# Mutational analysis of a minibinder against a Stephania Bet v I/Major latex protein domain-containing protein

The target was a Bet v I/Major latex protein domain-containing protein from Stephania.

Target sequence: MAQLTRPHQHVLEAEYEVKWAANKFYNFVKNNFSMLPKIFPYVNKREVVEGDGESVGSVIRWEYLLGPNVLVGKEKITKIDDANMSFTNELMQGSDALKTLKSIAFKTSVIPKATGGSVLKWSIMYEKLNEADASDPYHYFDFCKSMSAAFDSHFRNTN

Starting binder sequence: SFFFDDAAAEAALREIARRFPDSPAFRLLDSILDRLARDDGGRFELAEDENGNPYLRLTTSDGTTYTFSASSSEDDDGTTTITLRITFSSARRR

All structures, and all judgments of whether a mutation strengthened, weakened or preserved binding, came from computation rather than measurement.

## Round 1: T87R

T87, in the binder's fourth strand, lay against target E15 and hydrogen-bonded to it. Relative to the starting design, the first template, T87R was predicted to be beneficial. The arginine formed salt bridges with target E15 and E17, suggesting that a long, positive side chain suited these neighbouring glutamates. Elsewhere, binder Y66 gained a hydrogen bond to target K145, while binder F88 lost contact with target A14 and Y16. This variant became the template.

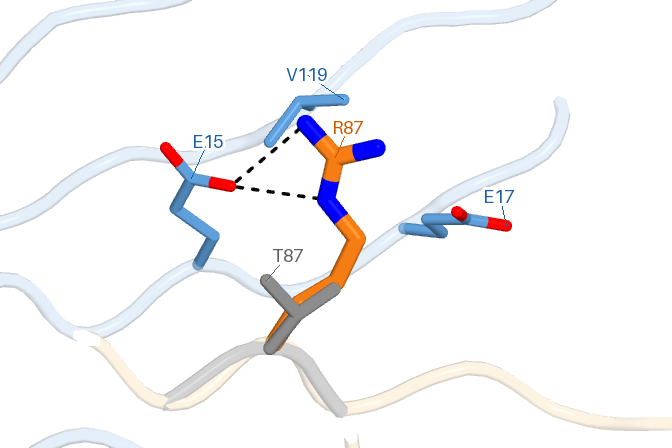
T87R beside target E15, E17 and V119, with the old side chain in gray, the new one in orange and target residues in blue. Throughout, dashed lines are the polar contacts of just the one model drawn; a bond that most other predictions lack is treated as absent in the text.

## Round 2: R85E and R87D

Both arginines belonged to the fourth strand, where R85 formed salt bridges with target E13 and E15, and R87 with target E15 and E17. In the prediction, R85E with R87D seemed to hurt binding severely, and the variant could not be placed reliably on the target. Two acidic side chains facing a row of glutamates probably turned attraction into repulsion, although their separate effects were unknown. The template was retained.

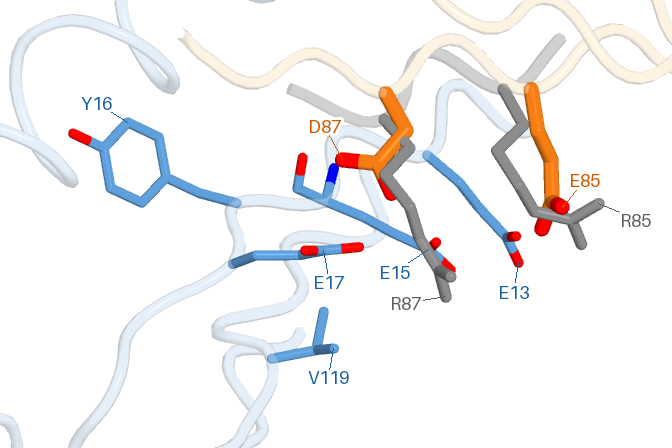
R85E and R87D, laid onto the template's pose, near target E13, E15, Y16 and E17.

## Round 3: T80P

T80, near the start of the fourth strand, touched target H8 and shared a backbone hydrogen bond with target Q9. Predicted affinity after T80P stood about level with that of the template. Proline kept both interactions. It has no backbone NH to donate, so the hydrogen bond presumably used its carbonyl oxygen. The mutation was not carried forward.

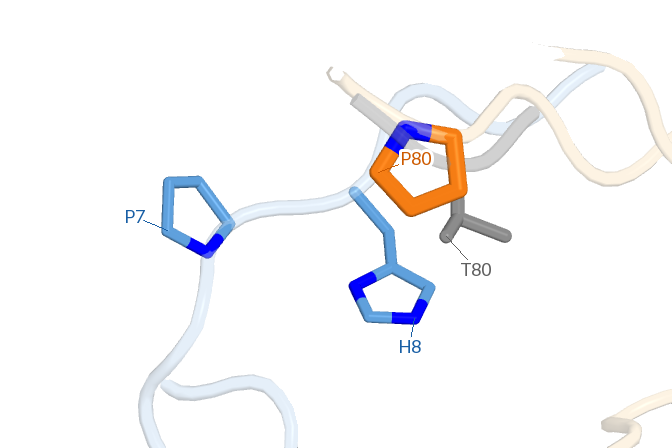
T80P next to target P7 and H8.

## Round 4: I82P and I86V

Within the same strand, I82 paired through its backbone with target Q9 and V11 and touched target H8 and H10. I86 paired with target E13 and E15 and rested on target F141. With I82P and I86V in place, the binder was predicted to underperform the template by a wide margin, and no dependable complex emerged. Proline at 82 probably interrupted the strand pairing by removing a backbone donor, while the shorter valine may have filled less space against F141. Both mutations were discarded.

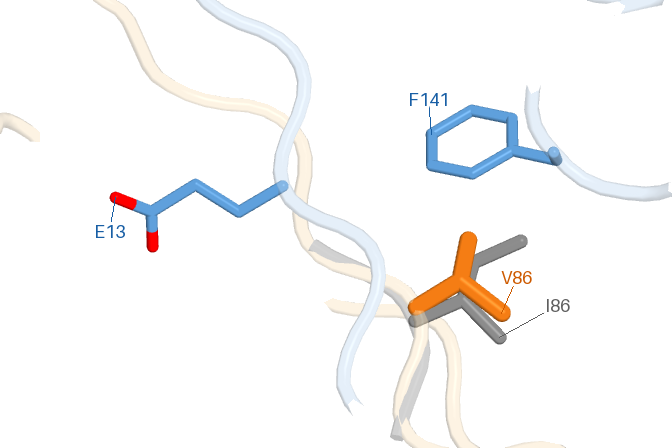
I86V with target E13 and F141.

## Round 5: I82R and S89H

I82 contacted target H8 and H10 alongside its backbone pairing, whereas S89, at the far end of the strand, only grazed target E17. The computed affinity of the I82R/S89H variant, set against the template, came out roughly even. R82 kept the backbone bonds to target Q9 and V11 and the contact with H10, but lost H8. H89 leaned on target E17 and hydrogen-bonded to it. Position 82 therefore appeared to depend more on its backbone than on a hydrophobic side chain, unless the two effects cancelled. The template was unchanged.

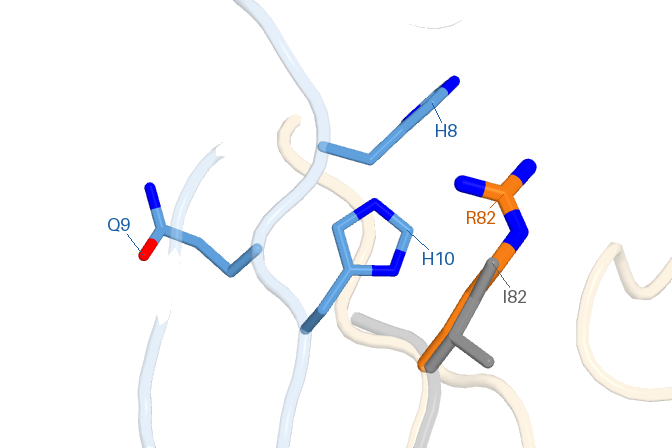
I82R alongside target H8, Q9 and H10.

## Round 6: G78D and L84K

G78, at the beginning of the fourth strand, made only marginal contact with target R6. L84, in mid-strand, paired with target V11 and E13 and nestled against target L12 and Y138. With G78D and L84K, the complex was expected to form less readily. D78 nevertheless gained a salt bridge to target R6, and K84 gained one to target D136 while keeping the leucine's contacts. Binder R85 lost its bridge to target E15. The cost of placing a charge in largely hydrophobic surroundings may have outweighed the new ion pairs, though the loss of glycine could also have contributed. Neither mutation was kept.

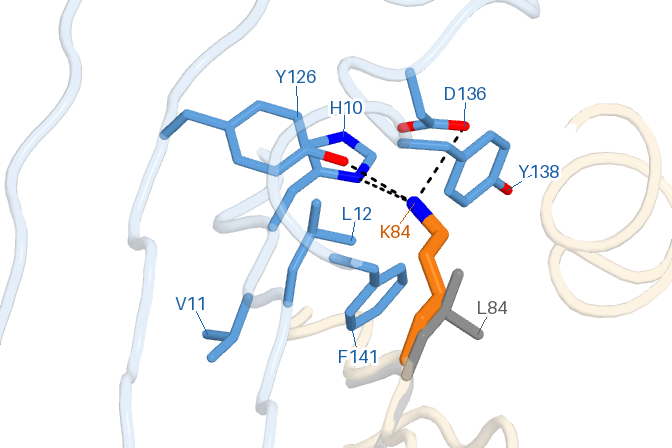
L84K among target H10, V11, L12, Y126, D136, Y138 and F141.

## Round 7: T80N and L84W

T80 contacted target H8 and Q9, and the side chain of L84 lay against target L12 and Y138. T80N with L84W was predicted to be strongly detrimental, and the position of the binder became uncertain. Because position 80 had tolerated proline, the likelier cause was a tryptophan too bulky for the space at 84, but it was not tested alone. The template was retained.

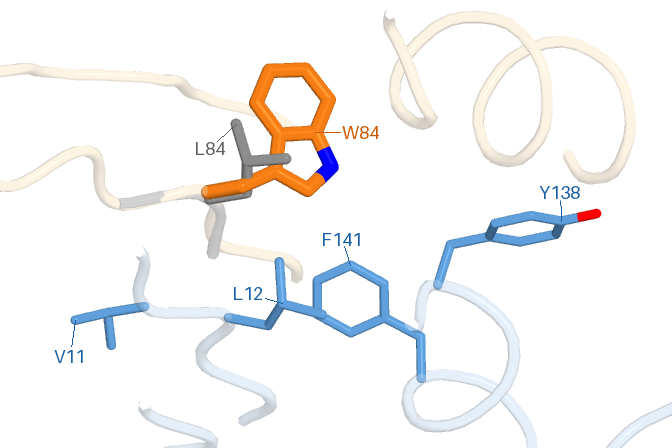
L84W with target V11, L12, Y138 and F141.

## Round 8: R35E and R87K

R35, in the binder's second helix, just brushed target D142, while R87 bridged target E15 and E17. Computationally, R35E with R87K seemed close to neutral. E35 made no persistent contact with the target, and K87 touched target E15 but formed neither salt bridge. The earlier gain at 87 may thus have reflected side-chain length and general charge complementarity more than specific ion pairs. These mutations were not adopted.

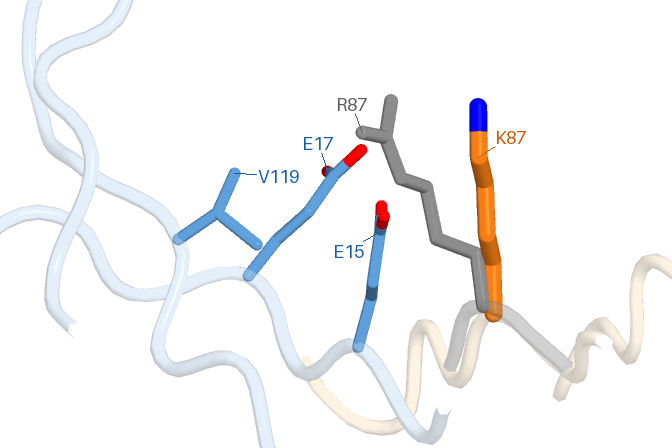
R87K near target E15, E17 and V119.

## Round 9: R35I and I86L

R35 was again only marginally in contact with target D142, and I86 sat against target F141 while pairing with target E13 and E15. Predicted affinity after R35I and I86L stood far above that of the template.

L86 kept the same partners, and I35 had no stable target contact, so the local interactions did not explain the gain. The second helix did engage differently: binder R27 hydrogen-bonded to target H10, although it also approached the like-charged target K128, and binder D30 met target Y138. Along the strand, binder I82, L84 and R85 lost their interactions with target H10, Y138 and E15, respectively. The pair may have helped the helix settle against the target, but neither mutation could be credited alone. This variant became the template.

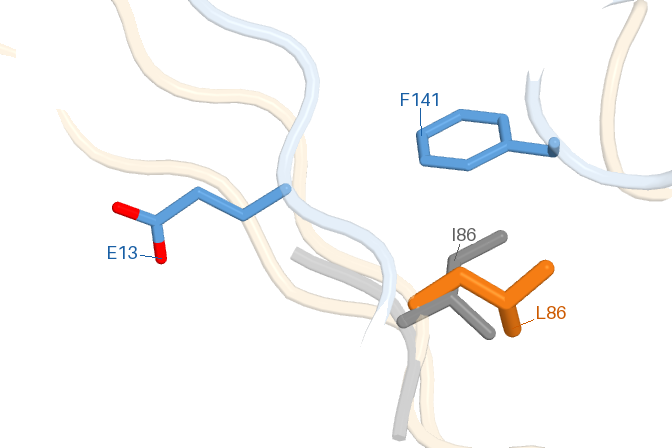
I86L beside target E13 and F141.

## Round 10: P24G and F88M

P24, in the second helix, had no lasting contact with the target. F88, in the fourth strand, touched target A14, Y16 and K145 and made a backbone hydrogen bond to target E15. With P24G and F88M in place, the modelled binder appeared to underperform the template. M88 kept those interactions and added a backbone bond to target E17, which binder S89 now also touched, while G24 made no steady contact. The contacts did not account for the decline; the flexible glycine may have loosened the helix. The variant was set aside.

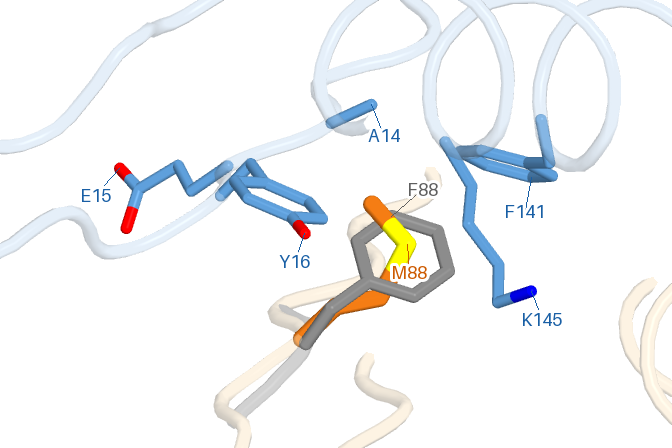
F88M amid target A14, E15, Y16, F141 and K145.

## Round 11: R38E and L84V

R38, in the second helix, formed a salt bridge with target D142, and L84 now lay against target L12 and D136. The computed affinity of the R38E/L84V variant came out far behind that of the template. E38 no longer held any contact with the target. V84 kept its backbone pairing and touched target L12 and F141. Binder R27 lost its bonds to target H10 and D136, and binder D30 left target Y138, although binder L28 reached it. Charge reversal opposite D142 plausibly displaced the helix, and the smaller valine may have added to the loss. The template was retained.

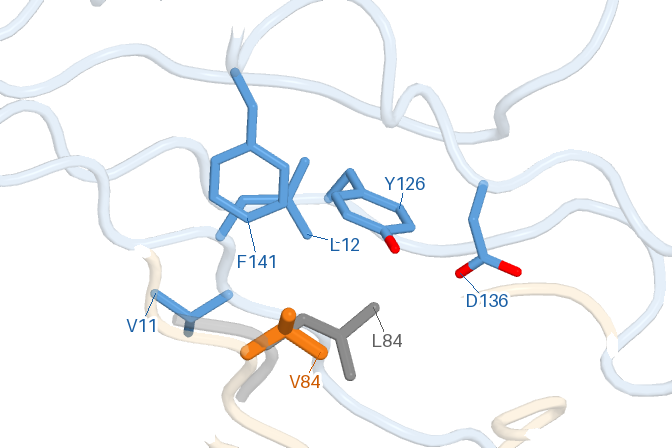
L84V with target V11, L12, Y126, D136 and F141.

## Round 12: F88M and S90P

F88 contacted target A14, E15, Y16 and K145, whereas S90, in the loop after the fourth strand, had no consistent partner. With F88M and S90P, the complex was expected to form more readily. M88 again added the backbone bond to target E17, and P90 settled against target Y16 and E17. Binder D39 gained a salt bridge to target K145 and binder L84 reached target F141, although binder D34 drew near the like-charged target D142.

Since F88M had also appeared in the weaker variant of round 10, the difference probably lay with its partner mutation. Proline may have stiffened the end of the strand while offering a nonpolar ring to Y16. Both mutations entered the template.

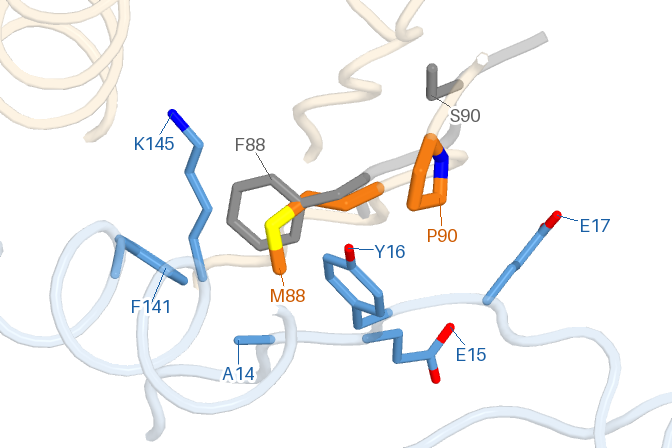
F88M and S90P with target A14, E15, Y16, E17, F141 and K145.

## Round 13: R93V

R93, in the binder's C-terminal tail, lay against target R156. R93V was predicted to be highly detrimental. The valine instead contacted target E17, V18 and K19, and binder R92 came close to the like-charged target R156. Farther away, binder R27 exchanged its hydrogen bond to target H10 for contact with target Y138, and binder S31 lost target F141. A small hydrophobic residue may have redirected the tail and disturbed the wider fit, though the contacts did not clearly explain so large a loss. Arginine was kept.

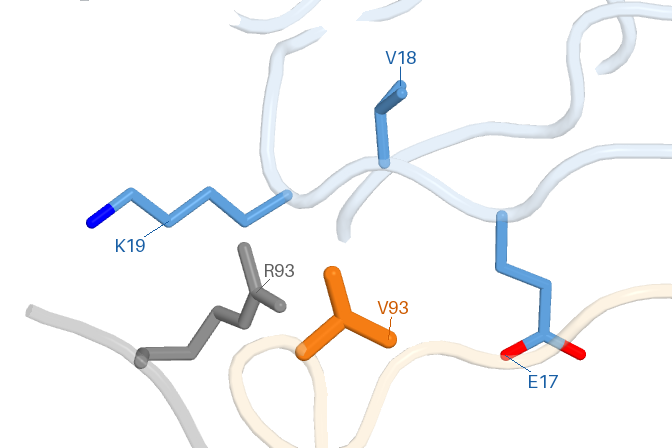
R93V near target E17, V18 and K19, with the old binder laid onto the new pose.

## Round 14: D30E

D30, in the second helix, rested on target Y138. In the model, D30E seemed to leave binding essentially unchanged. The glutamate kept that contact, and binder T79 gained a hydrogen bond to target R6. The site apparently had room for an extra methylene group but did not reward it. The template was unchanged.

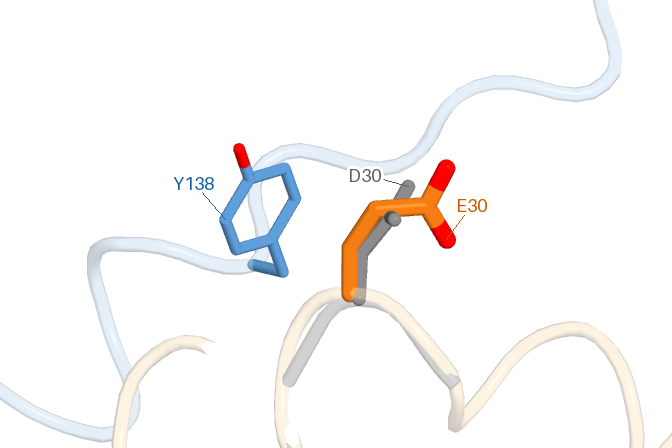
D30E against target Y138.

## Round 15: T81I and I82P

In the fourth strand, T81 touched target Q9, and I82 made backbone hydrogen bonds to target Q9 and V11. Predicted affinity after T81I and I82P stood far below that of the template. The binder adopted a different pose, with both new residues against target H8. P82 kept the bond to Q9 but lost the one to V11, consistent with proline's missing NH and with round 4, although T81I may have contributed. The mutations were discarded.

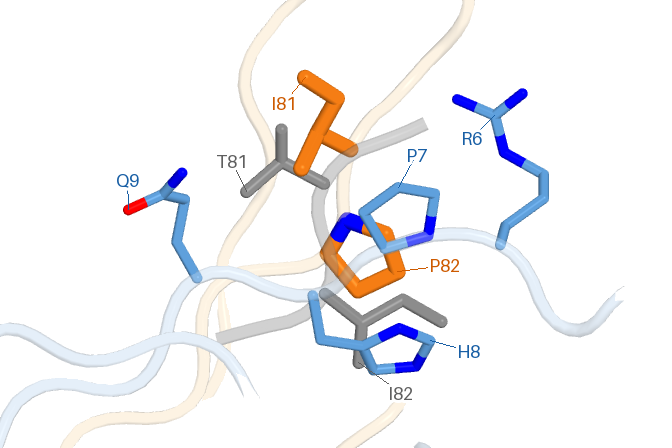
T81I and I82P near target R6, P7, H8 and Q9, with the old binder laid onto the new pose.

## Final design

The best design was the round 12 variant, carrying R35I, I86L, T87R, F88M and S90P. It was predicted to bind far better than the starting design, and its interface was modelled with confidence.

Final binder sequence: SFFFDDAAAEAALREIARRFPDSPAFRLLDSILDILARDDGGRFELAEDENGNPYLRLTTSDGTTYTFSASSSEDDDGTTTITLRLRMSPARRR

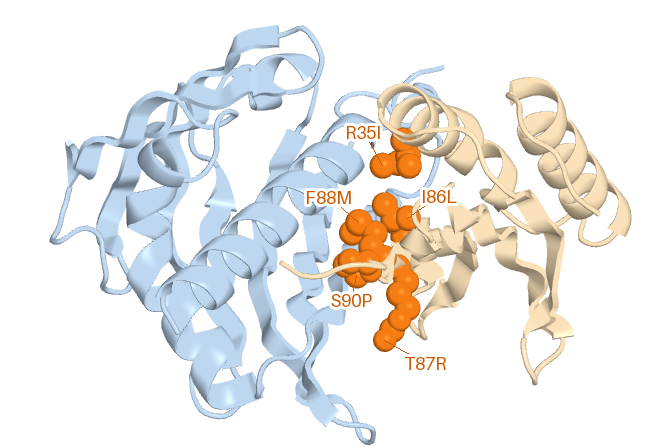
The final complex, with the target in pale blue, the binder in pale orange and the side chains that differ from the start as orange spheres.

## What the predictions favored

The predictions favored a binder strand, residues 80 to 88, paired through its backbone with target Q9 to E17. Proline was tolerated at 80, but both variants carrying it at 82 fared much worse. On one face of the strand, binder R85 and R87 complemented the acidic row of target E13, E15 and E17. Lysine appeared acceptable at 87, whereas acids at both positions were strongly disfavored.

The other face favored medium-sized hydrophobic side chains: binder L84 against target L12 and F141, L86 against target F141, and M88 against target A14, Y16 and K145, followed by P90 on target Y16. Every variant with lysine, tryptophan or valine at 84 was predicted to be weaker, although each carried a second mutation.

The second helix and its adjoining loop supplied the complementary charges of binder R27, R38 and D39 to target D136, D142 and K145, with isoleucine at 35 and either acid at 30 beside target Y138. Variants with glycine at 24 or glutamate at 38 were disfavored, and the tail favored arginine over valine at 93. Overall, the predictions favored unbroken strand pairing and well-fitted side chains, and added salt bridges alone did not ensure an improvement.